Mutating a minibinder against an ArsR/SmtB family metalloregulator

The target is a metalloregulator ArsR/SmtB family transcription factor from Alteromonadales.

Target sequence: MEHNTPTLPQLFKALGDEIRLVALLLIVDQDEICVCELMTALDEDSQPKVSRHLAQLKKMGILQDRKHKQWVFYSISPRCPNWLSDLLKAQLLIQSDFLQPFKTKLLAMGERPQRTENCCI

Starting binder sequence: NNHPPSTPEEAVADILRELRKYPGVTVDMLRRYRDRYREYAEALKGTREGRVAAILYDIAAALLEAALQ

A model of the two together, with the target as the first chain:
Amino acid sequence: MEHNTPTLPQLFKALGDEIRLVALLLIVDQDEICVCELMTALDEDSQPKVSRHLAQLKKMGILQDRKHKQWVFYSISPRCPNWLSDLLKAQLLIQSDFLQPFKTKLLAMGERPQRTENCCI
Amino acid sequence: NNHPPSTPEEAVADILRELRKYPGVTVDMLRRYRDRYREYAEALKGTREGRVAAILYDIAAALLEAALQ
């Protein structure tokens, strides 16, 4: 009764995109992120593009979402295999230099709840 | 909550246990991914795509090391 673990090709396909890789690392770092926070961190103007990438990760069972007021927050799914979440936590530590520009843009938005109130949609 | 926050030793054991459940995952496949992303990272050095490739190389190398233990 184990979970739908991604195949190795599926794993590398999921991680082989900057938007998805940054999203996963920021979510592990921040516990959750909303779409507009991620758009700001990535300097990405297309909400449908960011939302499509997050939806792919949700469909794979890696992410879950929750709604709060007008915001949708993504977090690591409890159905995500422990080895994958542990791998992402390890990569968060190793790849701090890679992540730093995205975190800088995110933190420049301010702290919650203020930054999410100004965000979207 | 039910995701055990692992020590490094528990994380390695979890990875090894999961890899062994999927006999389609082989050391040879992991070597091919490692080599592929090493080549991509070098060819695309200095670009955003090259940095992503370097991260995938690190991941493939870590999985390979776990599989060889």
């Amino acid at each position: 009764m184990e979970h739908n673990t991604p195949t190795l090709p599926q794993l590398f396909k999921a991680l082989g995109d900057e938007i998805r890789l940054v999203a996963l690392l920021l979510i592990v770092d921040q516990d959750e992120i909303c779409v507009c926070e991620l758009m700001t961190a990535l300097d990405e103007d297309s909400q449908p593009k960011v939302s499509r990438h997050l939806a792919q990760l949700k469909k794979m069972g890696i992410l879950q979402d929750r709604k709060h007021k007008q915001w949708v927050f993504y977090s690591i799914s409890p159905r995500c295999p422990n080895w994958l979440s542990d791998l992402l936590k390890a990569q968060l530590l190793i790849q701090s230099d890679f992540l730093q520009p995205f975190k800088t843009k995110l933190l420049a938005m301010g702290e919650r709840p203020q930054r999410t109130e100004n965000c979207c949609i | 909550n039910n995701h055990p926050p692992s020590t490094p030793e528990e994380a390695v054991a979890d990875i090894l246990r999961e890899l062994r459940k999927y006999p389609g995952v082989t050391v040879d496949m992991l070597r091919r991914y490692r080599d592929r992303y090493r080549e991509y990272a070098e060819a695309l050095k200095g670009t955003r795509e090259g940095r992503v490739a370097a991260i995938l190389y690190d991941i493939a190398a870590a999985l390979l090391e776990a599989a060889l233990q």

All structures and binding changes here are computed predictions, and none has been checked by measurement.

Round 1. S6→L + D58→V leaves predicted binding about the same, so the starting design stays. In the binder's N-terminal loop, S6 has no stable contact, whereas leucine rests against target D86. On helix 3, D58 hydrogen-bonds to target Q95, while valine only grazes Q91, I94 and Q95. A gain and a loss may be cancelling, but the pair cannot show that.

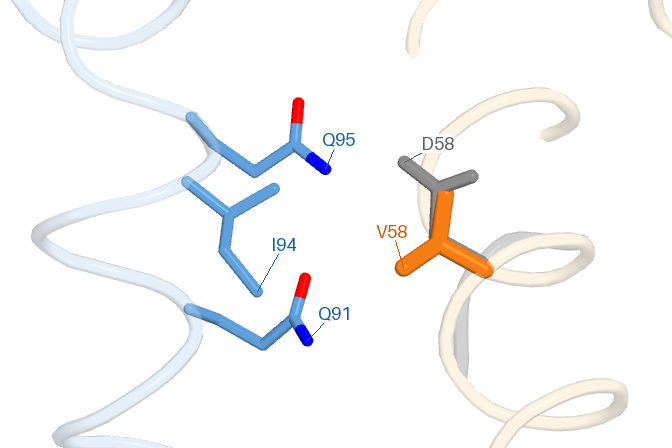
D58→V near target Q91, I94 and Q95, with the old side chain gray, the new one orange and target residues blue. Throughout, dashed lines are the polar contacts of just the one model drawn; only those that persist from model to model count as bonds in the text.

Round 2. I15→R + L63→I is predicted to bind far worse and is dropped. Originally, I15 on helix 1 lies against target W83, and L63 on helix 3 brushes target L8. The mutant cannot be placed on the target reliably. A charge at a hydrophobic contact is a plausible cause, though either mutation could be responsible.

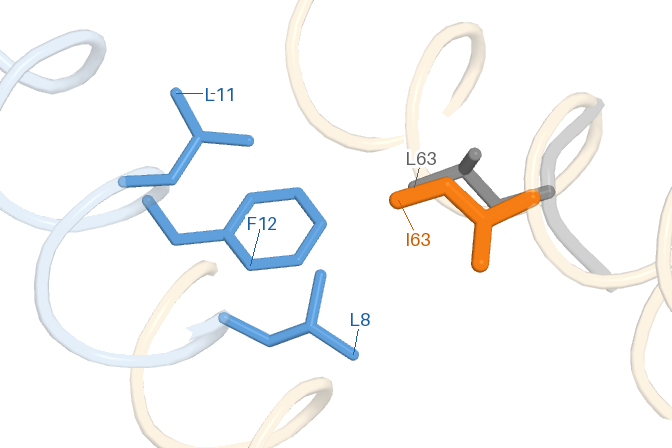
L63→I with target L8, L11 and F12.

Round 3. Y22→Q + R51→H ranks higher and becomes the best design so far. Y22, in the loop after helix 1, packs against and hydrogen-bonds to target T5. Glutamine instead bonds to the backbone of target P6 and L8 and rests on T7, a sensible way to hold a loop with exposed peptide groups. On helix 3, histidine keeps the arginine's contact with target F98 and adds a hydrogen bond to Q95. The pose shifts, and binder H3 now meets target N82 and hydrogen-bonds to S85 and D86, although some packing on target L8 and F98 is lost. Neither mutation can be credited alone.

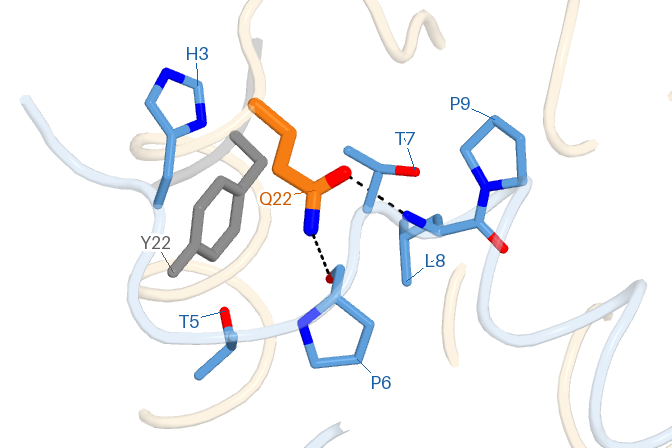
Y22→Q beside target T5, P6, T7, L8 and P9.

Round 4. With D58→V alone, computed binding goes down sharply, and the mutation is discarded. In the current pose, D58 hydrogen-bonds to target Q91. Valine packs against target L87 but cannot make that bond, and binder H3 loses its hold on target N82, S85 and D86. The polar contact seems to matter here. Round 1 tolerated the same valine, but in a different pose and alongside S6→L.

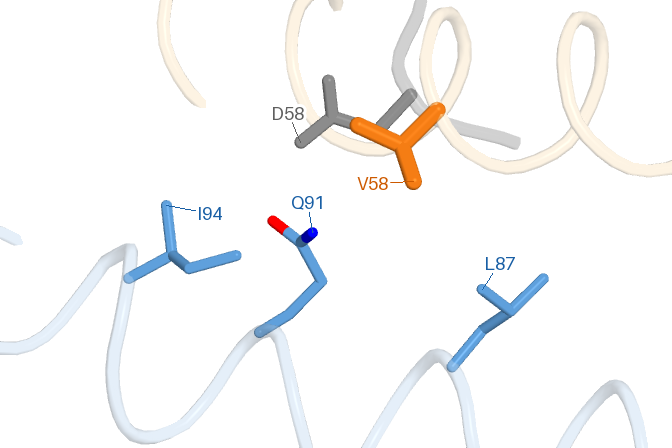
D58→V with target L87, Q91 and I94.

Round 5. E18→Q is predicted to impair binding severely and is not kept. Binder E18, on helix 1, lies against target W83. Glutamine turns to target T5 and hydrogen-bonds there, while the pose shifts and binder H3 loses its contacts. The new bond apparently does not make up for leaving W83 and disturbing the N-terminal loop.

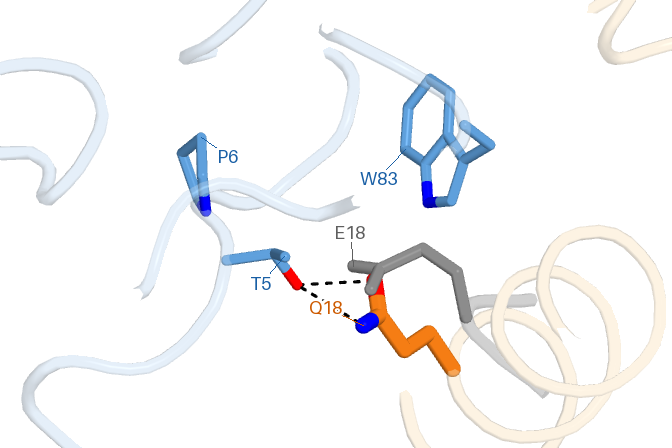
E18→Q with target T5, P6 and W83.

Round 6. A54→P ranks lower, so alanine stays. A54 sits in helix 3 and only skims target Q95, and proline has no lasting contact. Lacking a backbone NH, proline probably distorts the helix. The binder shifts, gaining contacts with target E18, Q91 and F98 but giving up those made by its own H3.

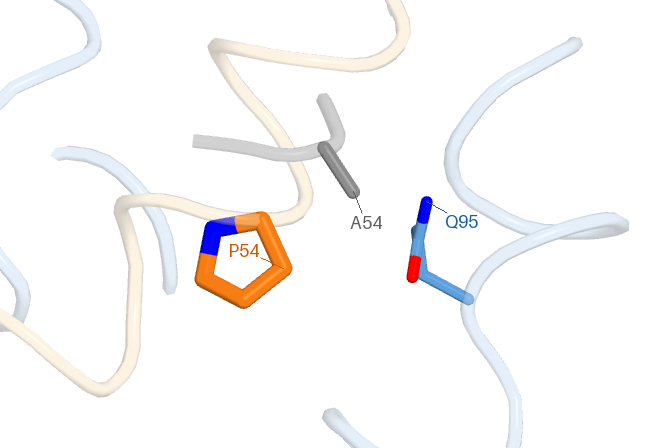
A54→P near target Q95.

Round 7. The predicted effect of P5→K is negative, and it is set aside. Binder P5 lightly touches target D86. Lysine might be expected to pair with that acid, yet it finds no steady partner. The contacts explain little here, though proline's stiffness may help hold the N-terminal loop in place.

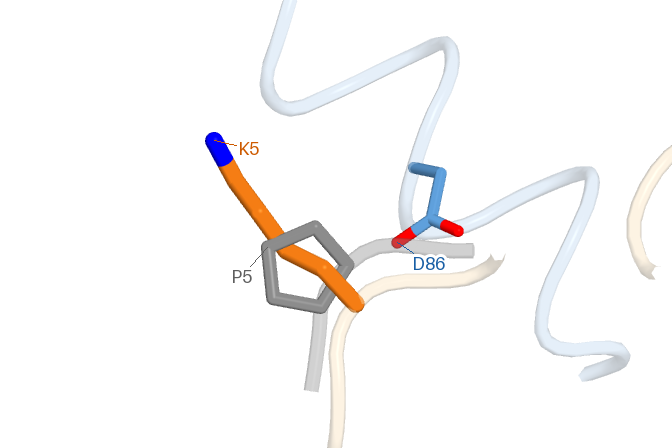
P5→K near target D86.

Round 8. N1→E + V52→A is predicted to bind much worse and is dropped. N1, at the binder's tip, rests on target I76, and glutamate loses that contact. V52 on helix 3 fits against target G16, E18 and L21, of which the smaller alanine reaches only E18. The pose shifts, binder H3 lets go, and binder E9 ends up near the like-charged target D17. Lost packing is a likely contributor, but the two mutations cannot be separated.

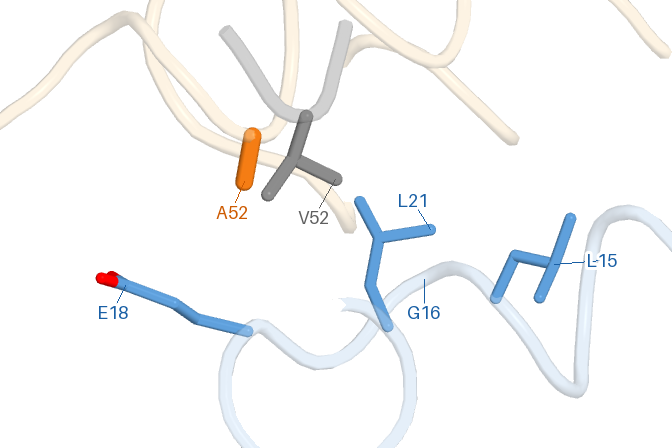
V52→A with target L15, G16, E18 and L21.

Round 9. For K45→R, computed binding goes down, so lysine is retained. K45, in the loop before helix 3, has no stable target contact, while arginine reaches target I94. The binder also settles differently, with its P8 on target G16, its V12 on target F12 and K13, and its H3 detached. That rearrangement probably costs more than the added contacts return.

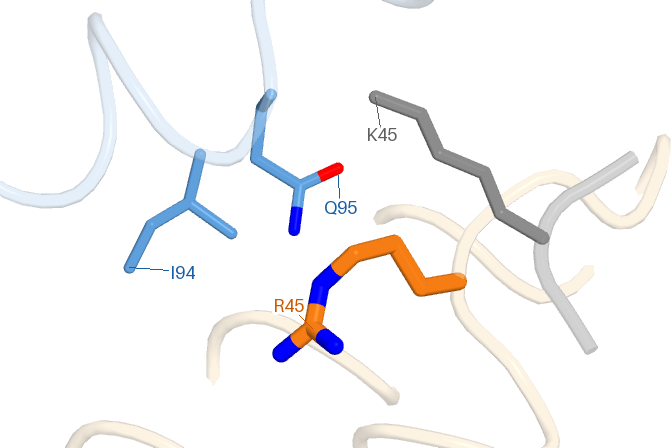
K45→R near target I94 and Q95, with the old binder laid onto the new pose.

Round 10. S6→L alone is predicted to improve binding and is carried forward. In this pose, S6 hydrogen-bonds to target D86 through both side chain and backbone. Leucine keeps the backbone bond and adds packing against target N82 and W83, while binder A62 loses touch with target L87. Covering part of the tryptophan seems worth more than the hydroxyl's bond, for which water can compete.

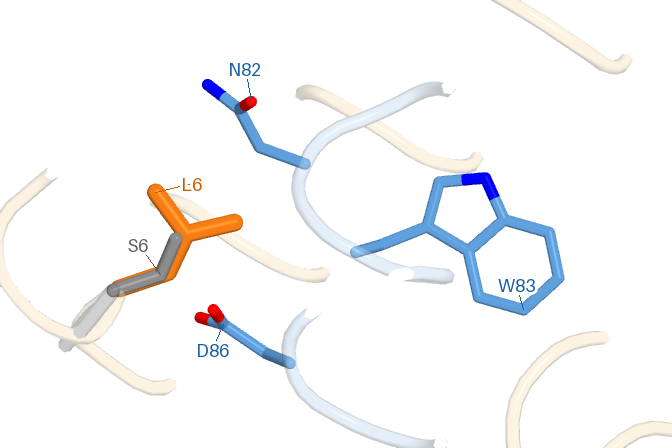
S6→L with target N82, W83 and D86.

Round 11. Q22→I + L56→N ranks far lower than the new best design so far and is rejected. Isoleucine cannot make Q22's hydrogen bonds to the backbone of target P6 and L8, and it moves onto W83. On helix 3, asparagine still touches target F12 and L15, as leucine did, and bonds to the L15 backbone, but it brings a polar amide into a hydrophobic patch. Contacts with target I76 and N82 also disappear. Either mutation could account for the drop.

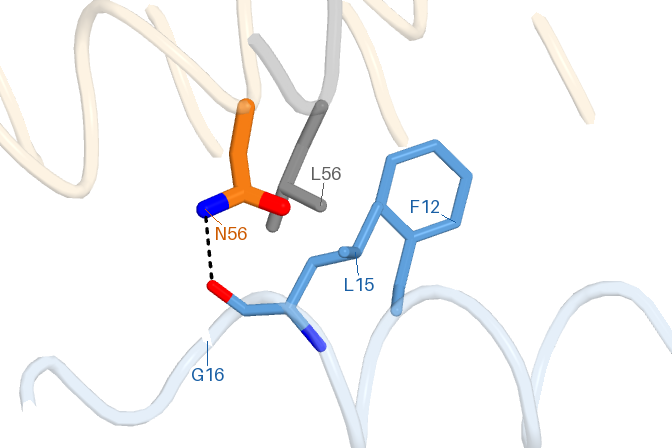
L56→N with target F12, L15 and G16.

Round 12. R48→H is predicted to bind worse, so arginine stays. From helix 3, R48 forms a salt bridge with target E18 and lies against F98 and F102. The shorter, mostly neutral histidine hydrogen-bonds to that glutamate but misses both rings. Helix 1 gains packing on target W83 and L87 as the N-terminal loop loses I76 and N82. Both length and charge appear useful at position 48.

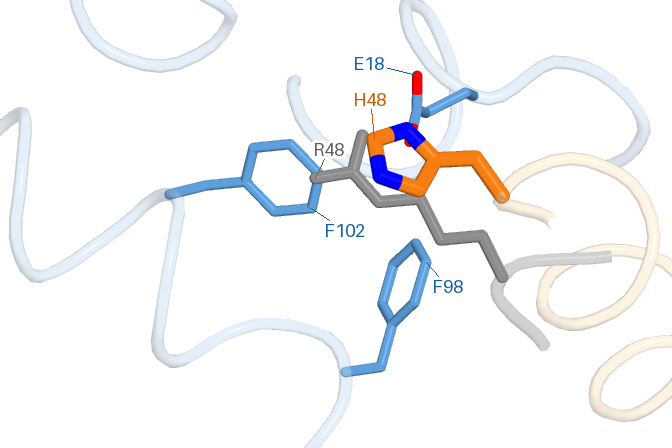
R48→H with target E18, F98 and F102.

Round 13. A54→H has a strongly negative predicted effect and is discarded. Histidine loses alanine's faint contact with target Q95 and makes no stable one of its own. The pose shifts, pressing helix 1 onto target W83 and L87 and breaking contacts from binder N1 and H3. With proline also ranking lower, this position may simply suit a small, helix-friendly residue.

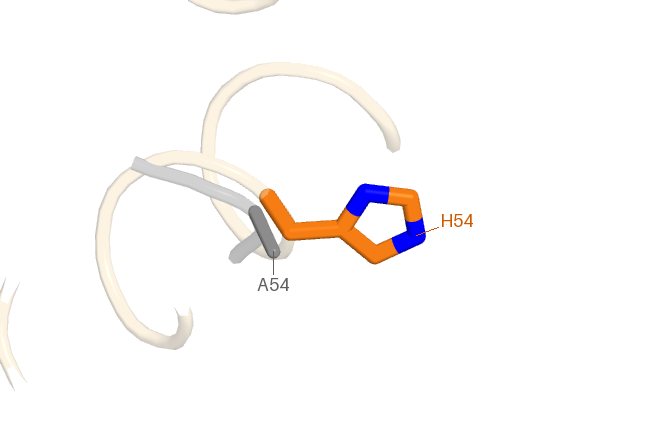
A54→H, with the old binder laid onto the new pose.

Round 14. With H3→L + E18→K, computed binding falls steeply, and neither is kept. Binder H3 packs on target N82 and D86 and hydrogen-bonds to D86, whereas leucine has no steady contact. Binder E18 now only brushes target T5, P81 and W83, and lysine brushes T5 alone. The pose moves, and binder N1 and L6 lose packing too. The loop's detachment may explain the result, but it cannot be assigned to one mutation.

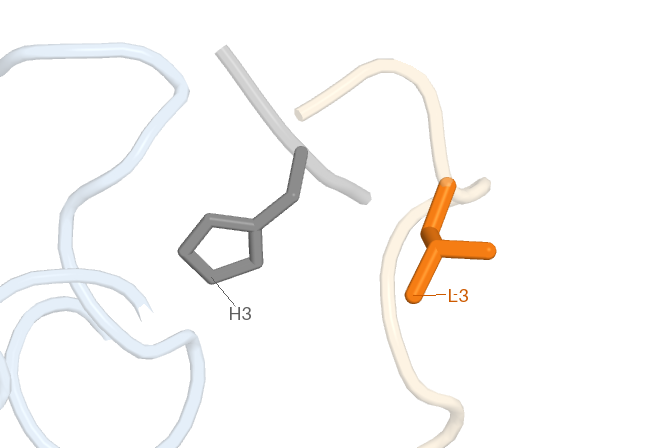
H3→L, with the old binder laid onto the new pose.

Round 15. K21→E is predicted to impair binding greatly and is dropped. Neither residue, at the end of helix 1, holds a stable target contact, so there is no direct explanation. Elsewhere, binder H3 and L6 lose their hydrogen bonds to target D86, and binder N1 leaves target I76. The charge reversal may act indirectly, perhaps because the target's N-terminal segment is itself acidic.

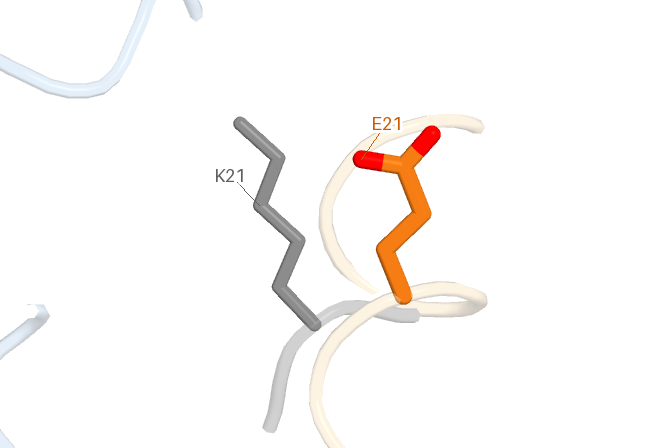
K21→E, with the old binder laid onto the new pose.

Round 16. E18→D + H51→R ranks much lower and is not adopted. Aspartate packs on target W83, which glutamate only skims, and arginine keeps histidine's contacts with target Q95 and F98. These local contacts do not explain the drop. Farther off, binder D14 approaches the like-charged target D86, and binder H3 loses its bond to that residue. Because position 18 also changes, this does not establish that histidine beats arginine at 51.

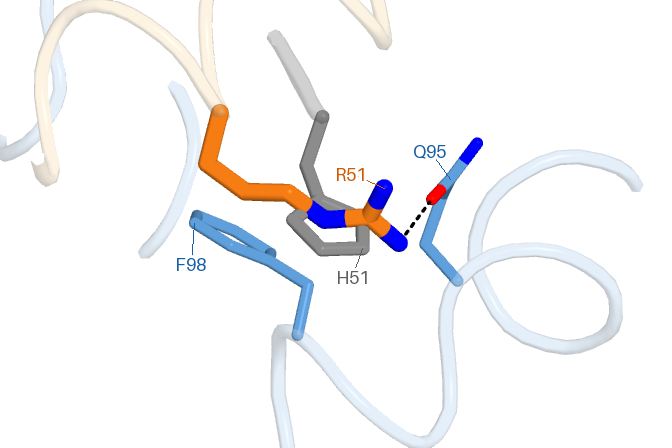
H51→R with target Q95 and F98.

Round 17. I55→R is predicted to bind far worse, so isoleucine remains. I55 on helix 3 fits against target L21, Q91 and Q95. Arginine keeps L21, trades Q91 for F98 and hydrogen-bonds to Q95, which looks attractive locally. However, the pose shifts, and binder N1 and H3 lose contacts. A long, charged side chain probably fits this partly hydrophobic site only by displacing the binder.

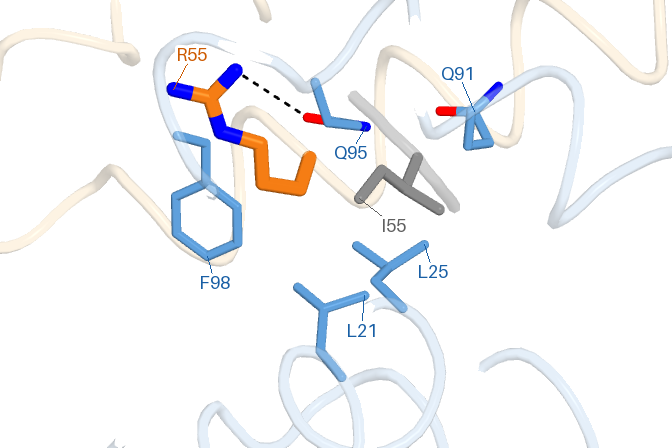
I55→R with target L21, L25, Q91, Q95 and F98.

Round 18. Computed binding goes down with D14→N, and it is set aside. D14 on helix 1 hydrogen-bonds to the backbone of target N82 and W83 and rests against W83. Those residues begin a target helix, where free backbone NH groups favor a negative charge. Neutral asparagine makes no lasting contact, which suggests that the carboxylate matters. Binder N1 and H3 lose contacts too, while other helix 1 residues gain packing on target W83 and L87.

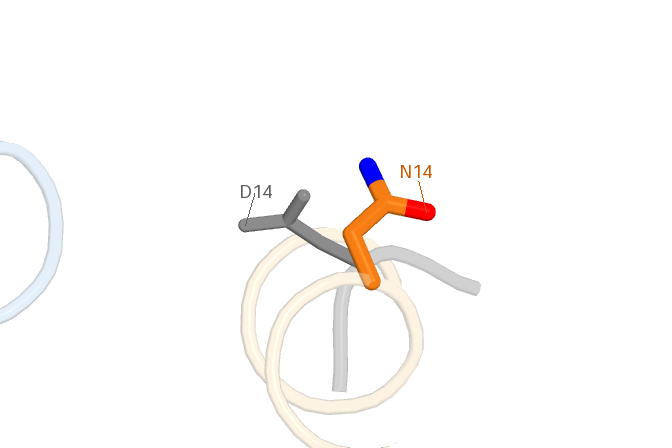
D14→N, with the old binder laid onto the new pose.

Round 19. E18→W is predicted to bind better and is kept. Where glutamate only grazes target T5, P81 and W83, tryptophan packs against L8, L11, P81 and W83, and binder M29 regains target L8. The large ring appears to fill a hydrophobic hollow, which the glutamine, lysine and aspartate tried here are poorly suited to do.

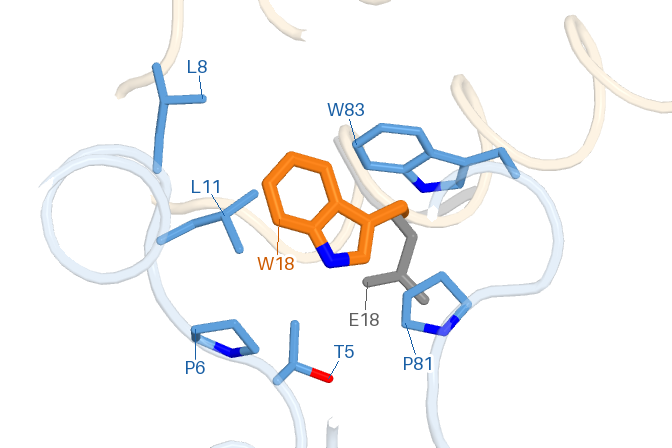
E18→W with target T5, P6, L8, L11, P81 and W83.

The best design overall carries S6→L + E18→W + Y22→Q + R51→H. It is predicted to bind far better than the starting design, and its interface is modelled with confidence.

Final binder sequence: NNHPPLTPEEAVADILRWLRKQPGVTVDMLRRYRDRYREYAEALKGTREGHVAAILYDIAAALLEAALQ

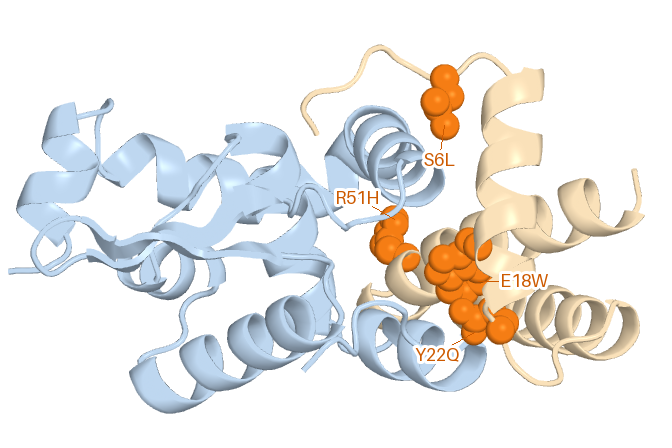
The final complex, with the target pale blue, the binder pale orange and the side chains that differ from the start as orange spheres.

For this target, the predictions favor hydrophobic cover over L8, L11, F12, L15, L21, W83 and L87. The binder supplies it with a large aromatic at 18, leucine at 6, and nonpolar side chains at 15, 52, 55, 56, 59 and 63. Binder V25, M29, L30, Y33 and Y37 add packing around target L8 and F12, though their roles are not tested by mutation.

Around that core, the predictions favor well-placed polar groups on the binder. D14 caps the target helix at N82 and W83, and H3 bonds to target S85 and D86. Q22 holds the target's N-terminal backbone, while H51 and D58 bond to target Q95 and Q91, respectively. R48 pairs with target E18 and reaches F98 and F102. The support is most direct for D14, R48 and D58, which are each mutated alone.

The predictions argue against charged or polar residues in the hydrophobic core, proline or a bulky ring at binder position 54, and replacing binder P5 or reversing the charge of K21. Above all, they disfavor gaining a local contact at the expense of the binder's N-terminal loop, whose grip on target N82 and D86 weakens in most of the lower-ranked designs.